Substitutions in a minibinder against an MmcQ/YjbR family protein

A tryptophan sits on a loop beside a histidine, at one side of an aromatic-rich site on the target, an MmcQ/YjbR family DNA-binding protein from Propionibacteriales. The binder is a 93-residue minibinder. All structures and binding effects here are computed rather than measured, and may be mistaken.

Target sequence: MSDSAPSTTELIMDLLARVRRICHSLPEVTERGDDTIAFSVHGRGFAVFWPDWFSDPRPSVWCKAPPGVQEELIEADPERFFRPAWHSRFGWIGVRLEPPPAPDDWSELTAMLETAYRLVAPKKLTRQPPPRE

Starting binder: EIRVGPDGRPATAQELEFLLRQLARNRRAGVRLEYDPATGKVEVILPEDADLNNMHIAENLPDGRVRIILVIDGKRFVFEVASPEELLRLARQ

That tryptophan is target W86. In the starting model, binder L46, A50, L52, M55 and I57 all touch it, while binder R76 reaches the acidic target residues D35 and D52. Every substitution below is in the binder, and each variant is built on the running best and compared with it.

1. Does I69M with R76P do anything to binding? Prediction: yes, it weakens it greatly. On strand 5, binder R76 forms salt bridges with target D35 and D52 and lies against T36 and W50, whereas proline only touches D35. On strand 4, M69 trades target W53 for W50, and the pose shifts. Losing the positive charge is a plausible cause, though the substitutions are not separated.

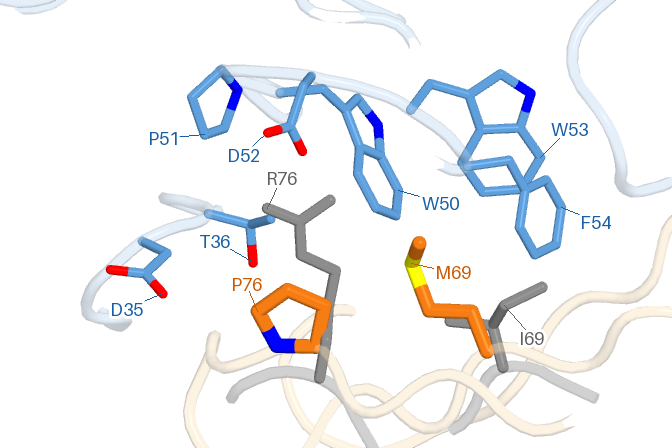
R76P and I69M near target D35, W50, D52 and F54, with old side chains gray, new ones orange and target residues blue. These views use one predicted model apiece and draw its polar contacts as dashes; the text follows the consensus of the predictions, so the two can differ.

2. Up, down or flat: how does P47D with G74A affect binding? Prediction: sharply down. No reliable pose emerges. In the running best, the loop residue P47 hydrogen-bonds through its backbone to target H87, and G74 pairs with the backbone of target D35 and T36. Glycine may permit a loop shape that alanine resists, but either substitution could be responsible.

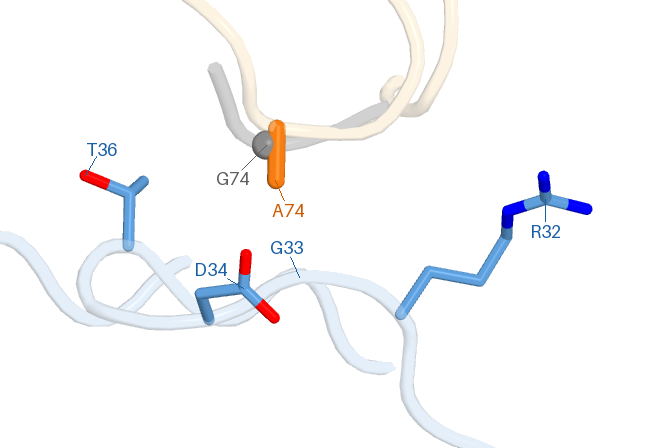
G74A near target R32, G33, D34 and T36.

3. Is E1Q with R76T a gain-of-binding variant? Prediction: no, it loses a great deal. Binder position 1 makes no lasting contact in either form. T76 still touches target W50 but gives up the salt bridges to D35 and D52, which suggests that this acidic patch needs a long, positive side chain.

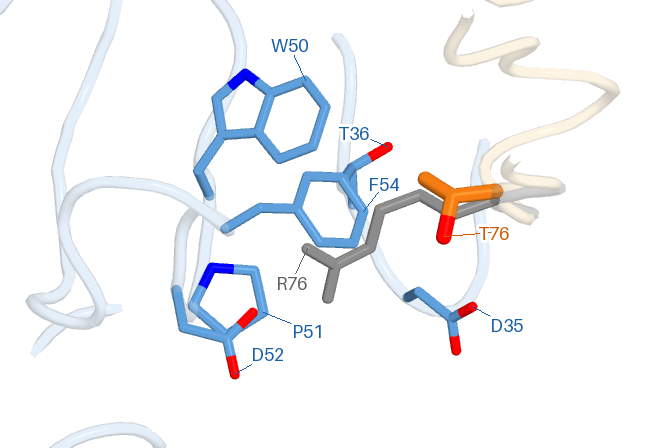
R76T near target D35, T36, W50 and D52.

4. Is L52F with G74E harmful or helpful? Prediction: very harmful, apparently. The model cannot place this variant with confidence. Binder L52 projects from a loop into a hydrophobic pocket lined by target A38, G45, V48, W86 and W92. Phenylalanine adds bulk there, while E74 puts a negative charge near target D34 and D35. This variant alone cannot apportion the blame.

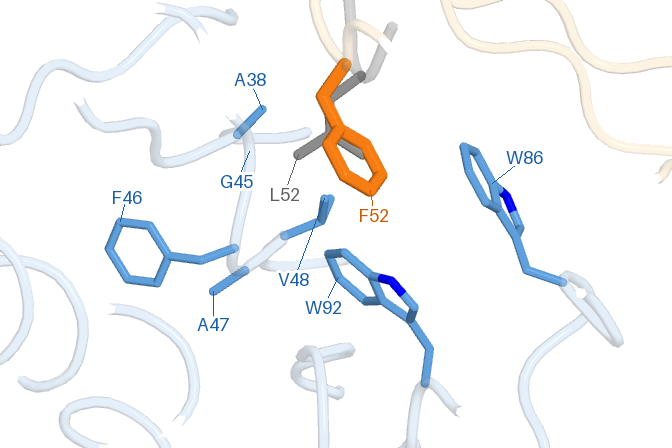
L52F among target A38, G45, V48, W86 and W92.

5. Does combining F18G, R76T and A82S improve binding? Prediction: no, it makes binding much worse. There is no dependable pose. Neither F18 in the binder's first helix nor A82 in a loop has a stable target contact, although glycine could loosen the helix. R76T again removes the charge that pairs with target D35 and D52.

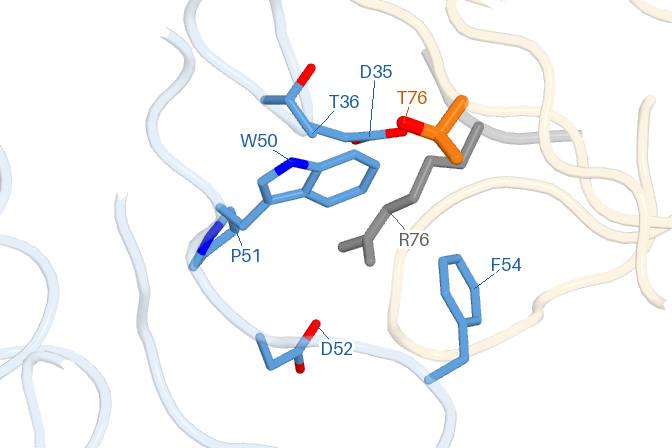
R76T beside target D35, W50, D52 and F54.

6. Should a variant with E48Y, L52I and V78T be prioritized? Prediction: no, binding falls. Binder Y48 only grazes target F90, against which the loop's glutamate rested. I52 stays in the pocket but loses target V48, perhaps because isoleucine branches closer to the backbone. On strand 5, T78 keeps valine's contact with target F54.

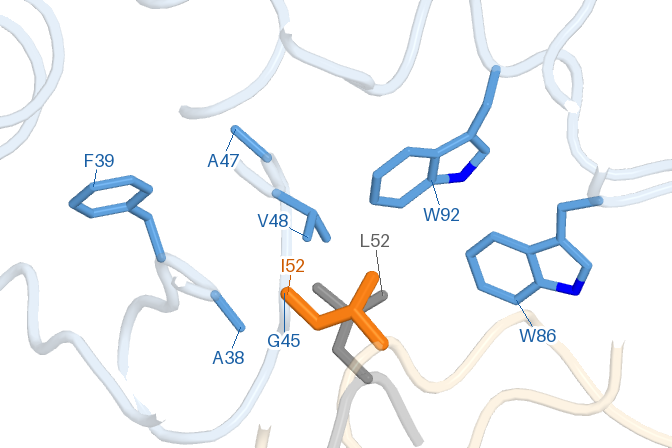
L52I among target A38, G45, V48, W86 and W92.

7. Does R32E with E48D change binding at all? Prediction: yes, it strengthens it. Binder position 32, on strand 1, has no persistent target contact before or after. D48 keeps target F90 and adds a backbone hydrogen bond to K64. Binder V44 now touches target W86 and pairs with the H87 backbone, while P47 loses its bond to H87. The shorter acid may seat the loop better, though its effect is not isolated. Both substitutions enter the running best.

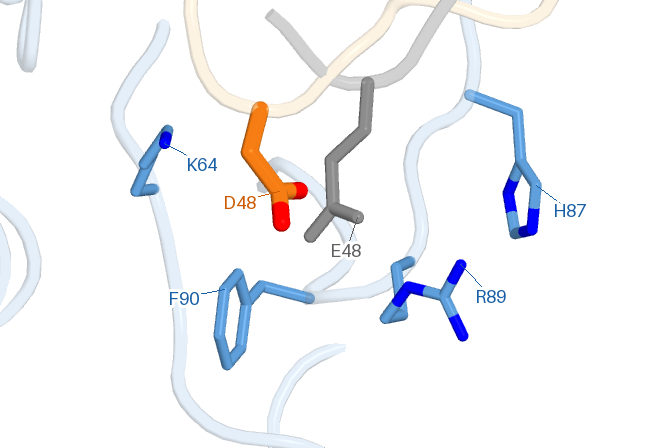
E48D near target K64, H87, R89 and F90.

8. Do E43S, L46I and M55Y together send binding up, down or flat? Prediction: up. On strand 2, S43 hydrogen-bonds to target H87, which glutamate only brushed, and I46 preserves leucine's contact with W86 and backbone bond to H87. On strand 3, Y55 replaces methionine against target W86, offering an aromatic partner. Binder A50 gains a backbone bond to target G45, and I57 reaches W62. The credit belongs to the set, and all three carry forward.

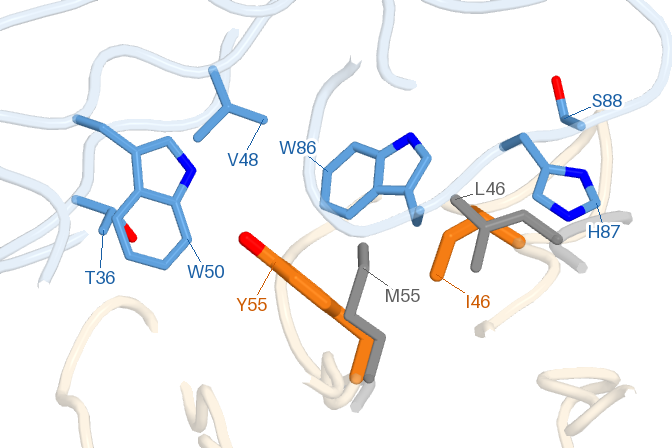
L46I and M55Y near target V48, W50, W86 and H87.

9. Does the combination D48N, E59D and R67H count as a gain of binding? Prediction: no, it loses binding. Binder D48, which in the running best also forms a salt bridge with target R89, becomes a neutral residue that scarcely touches K64 and F90. On strand 3, D59 keeps the hydrogen bond to target S55 but misses W53. On strand 4, H67 loses target F54. Lost charge and shorter reach may both contribute.

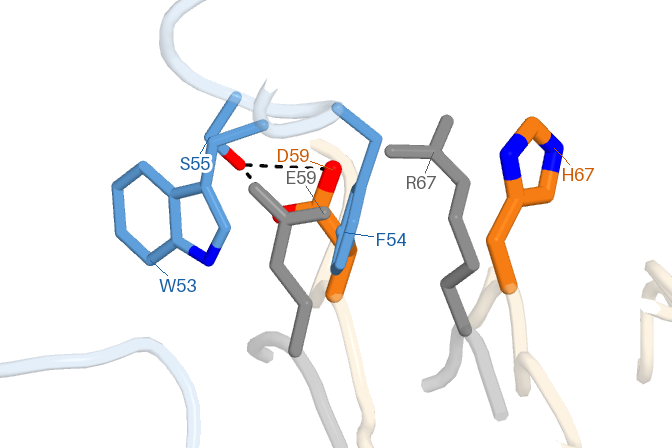
E59D and R67H near target W53, F54 and S55.

10. Are L52V, I57V and E59K together harmful or helpful? Prediction: severely harmful, it seems. No convincing complex forms. Valine shortens both the binder's pocket residue at 52 and I57, which extends from strand 3 to target W50, W53, W62, A85 and W86. K59 reverses the charge beside target W53 and S55. Underfilled hydrophobic sites are one possible explanation.

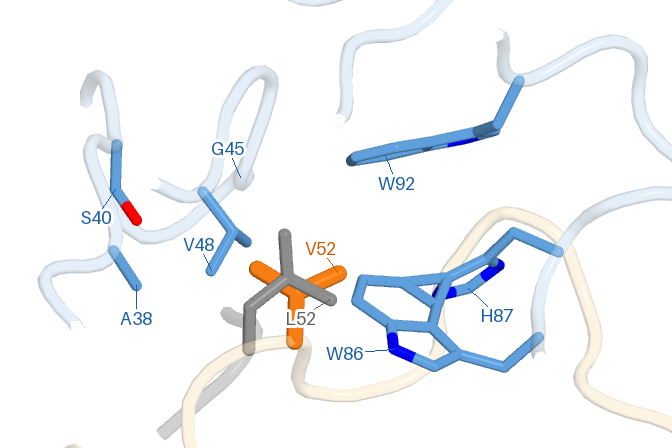
L52V among target A38, G45, V48, W86 and W92.

11. Do E34L, D51N and N53G improve binding? Prediction: no, it becomes far worse. On strand 1, L34 loses a marginal contact with target H87. In the loop around the pocket residue, N51 gains a hydrogen bond to target R32, but G53 largely gives up asparagine's contact with that arginine. The backbone bond from binder A50 to target G45 also disappears. Glycine may make the loop too flexible, as the contacts alone hardly explain so large a drop.

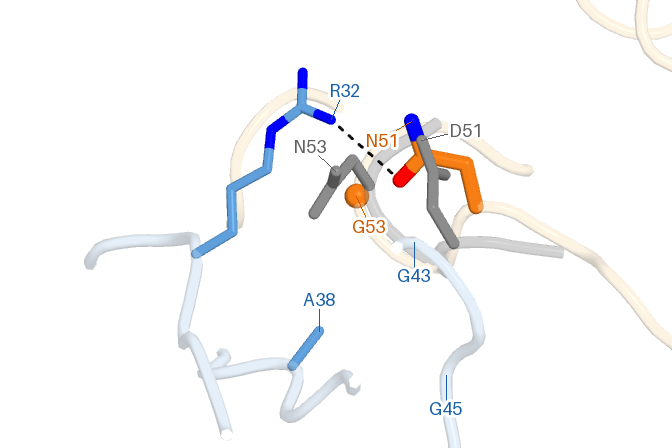
D51N and N53G near target R32, G43 and G45.

12. Does I57V with R76S deserve priority for synthesis? Prediction: no, binding declines. Binder V57 retains target W53, A85 and W86 but falls short of W50 and W62. S76 loses the salt bridges to target D35 and D52. Each shorter side chain gives up contacts, so either or both could account for the loss.

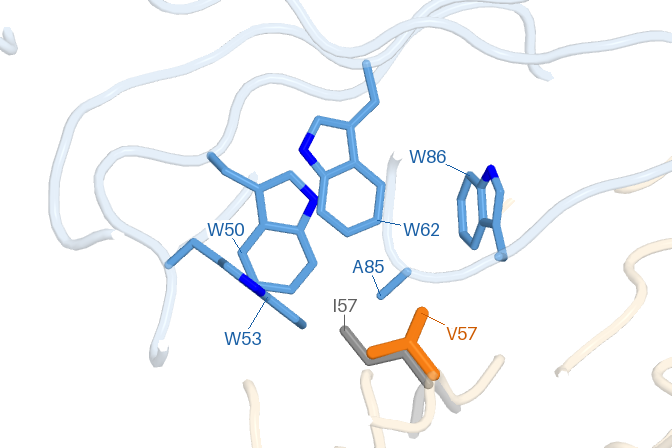
I57V among target W50, W53, W62, A85 and W86.

13. Does I57E with V71I have any effect on binding? Prediction: yes, it weakens it drastically. The binder's position becomes uncertain. E57 would put a charge among the target's tryptophans, where shedding water is likely to be costly. V71I adds bulk on strand 4, where valine only skims target T36 and W50. The charge is the likelier cause, though it is not tested alone.

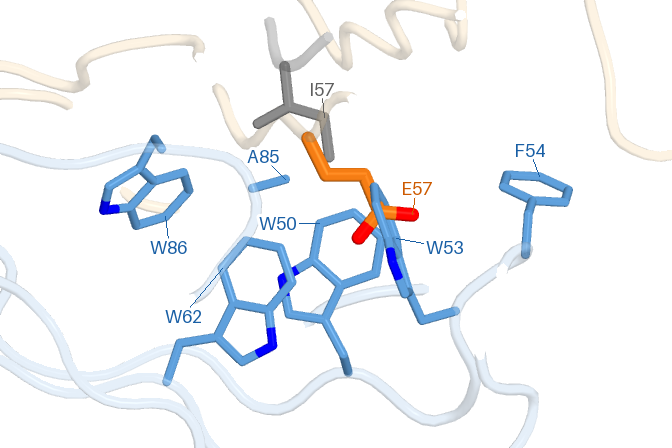
I57E among target W50, W53, W62 and W86, with the variant laid onto the earlier design's pose.

14. Up, down or flat for I46P with D48E? Prediction: down. Binder P46 still touches target W86, but proline lacks an amide hydrogen, and the backbone bonds from both position 46 and V44 to target H87 vanish. E48 keeps target F90 but loses K64 and R89. A new salt bridge from binder E34 to target R89 evidently does not compensate.

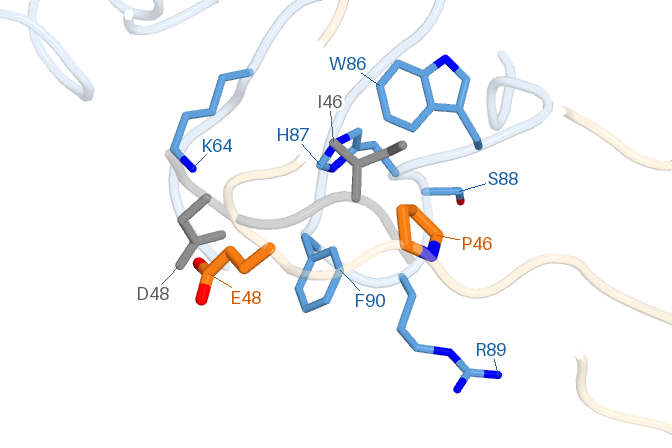
I46P and D48E near target K64, W86, H87, R89 and F90.

15. Should L52F with I69T be considered a gain-of-binding variant? Prediction: yes, it gains binding. Binder F52 touches target G45, V48, W86 and W92, as leucine does, and its ring may fill the pocket more fully. T69 gives up target W53 and F54, so those contacts appear dispensable for this position. Both substitutions join the running best. The result points to G74E as the trouble in variant 4, although the rest of the binder has also changed since then.

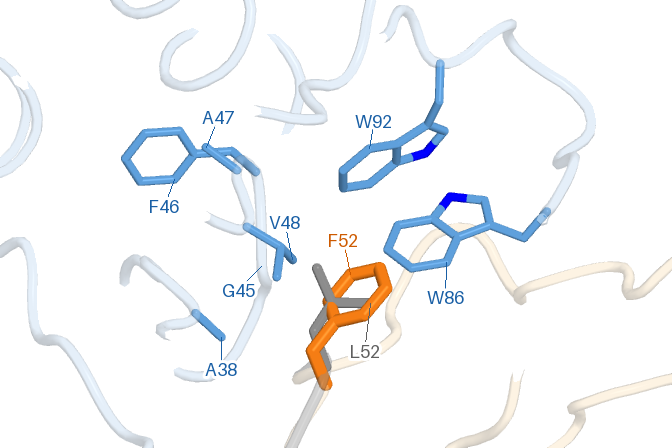
L52F in the pocket of target G45, V48, W86 and W92.

16. Is the combination F52Y, I57F and G74N harmful or helpful? Prediction: highly harmful, apparently. No pose can be trusted. Y52 would bring a hydroxyl into the hydrophobic pocket, F57 could crowd target W50, W62 and W86, and N74 replaces the glycine paired with target D35 and T36. Any of these might suffice, and each replacement of binder G74 so far has accompanied a lost pose.

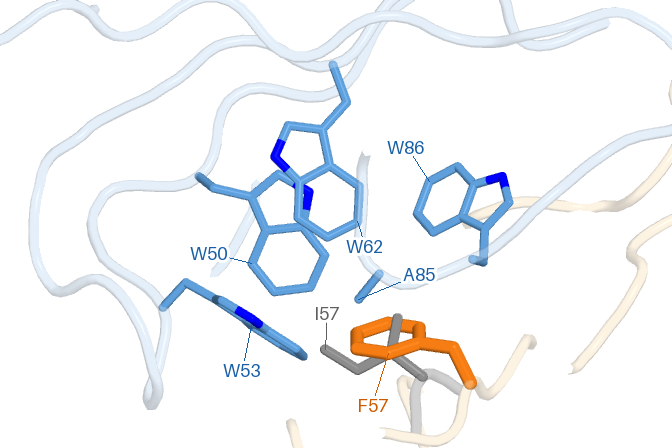
I57F among target W50, W53, W62, A85 and W86.

17. Does I45F with R67E improve binding? Prediction: no, it is much worse. On strand 2, F45 makes only glancing contact with target H87, where isoleucine sat snugly. E67 still touches target F54 despite its reversed charge. Elsewhere, binder A50 and D73 lose their backbone bonds to target G45 and D34, and F52 loses V48. These scattered losses suggest a poorer overall fit, with no clear single cause.

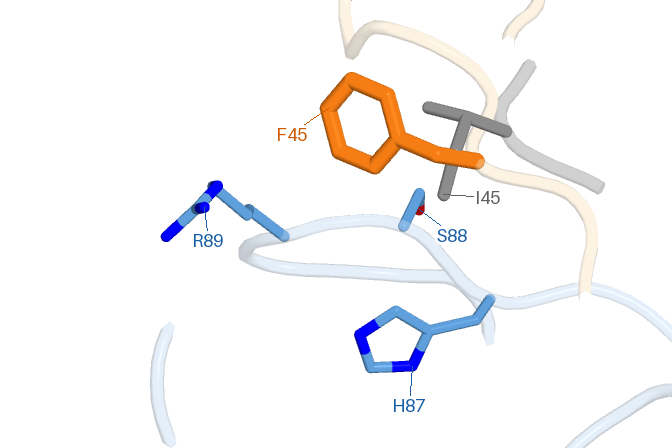
I45F near target H87, S88 and R89.

18. Should I46K, D49S and A58L be prioritized as a set? Prediction: no, binding falls steeply. Binder K46 loses both target W86 and the backbone bond to H87. S49 and L58 lose faint contacts, with target G43 and R44 and with A85 respectively. Binder V44 also unpairs from target H87, and D48 leaves K64 and F90. Lysine may be a poor fit for the hydrophobic contact that holds this strand in place.

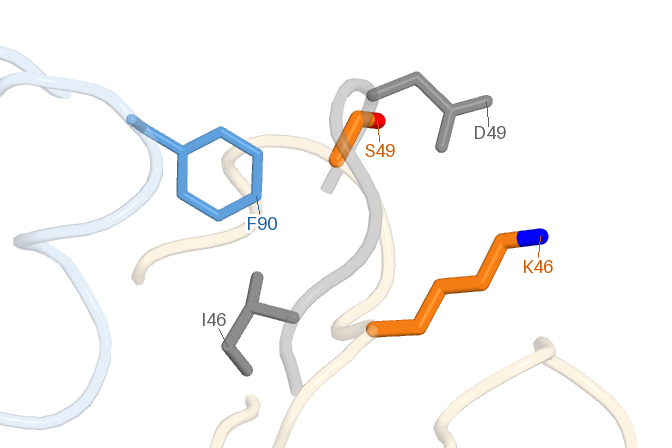
I46K and D49S with target F90, the old binder laid onto the new pose.

The best design overall is variant 15, which carries R32E, E43S, L46I, E48D, L52F, M55Y and I69T. It is predicted to bind far better than the start, with a confidently modelled interface.

Final binder: EIRVGPDGRPATAQELEFLLRQLARNRRAGVELEYDPATGKVSVIIPDDADFNNYHIAENLPDGRVRITLVIDGKRFVFEVASPEELLRLARQ

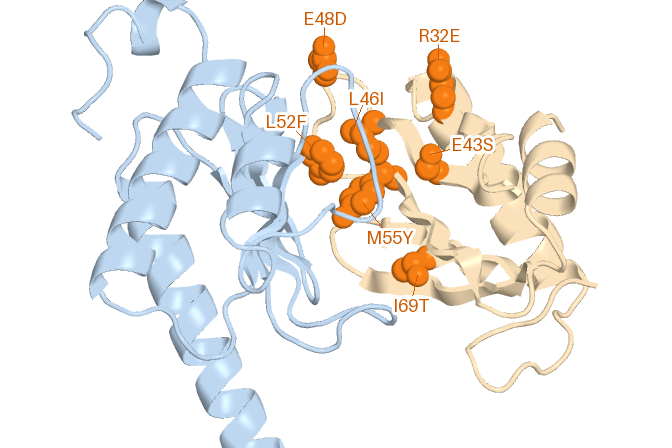
The whole final complex, with the target pale blue, the binder pale orange and side chains that differ from the start as orange spheres.

What does this target want from a binder? Because the substitutions come in groups, the preferences are inferences. The predictions favor hydrophobic side chains around target W86: phenylalanine at binder 52 for the V48 and W92 pocket, tyrosine at 55 against W50 and W86, and isoleucine at 57 reaching W50 and W62. They also favor binder V44, I45 and I46 along target W86 and H87, with 44 and 46 bonded to the H87 backbone.

Around that core, the predictions favor aspartate at binder 48 near target K64 and F90, glutamate at 59 for W53 and S55, glycine at 74 against the D35 and T36 backbone, and arginine at 76 for D35 and D52. They argue against replacing binder G74 or R76, against proline or lysine at 46, against β-branched residues at 52, and against a smaller, bulkier or charged side chain at 57.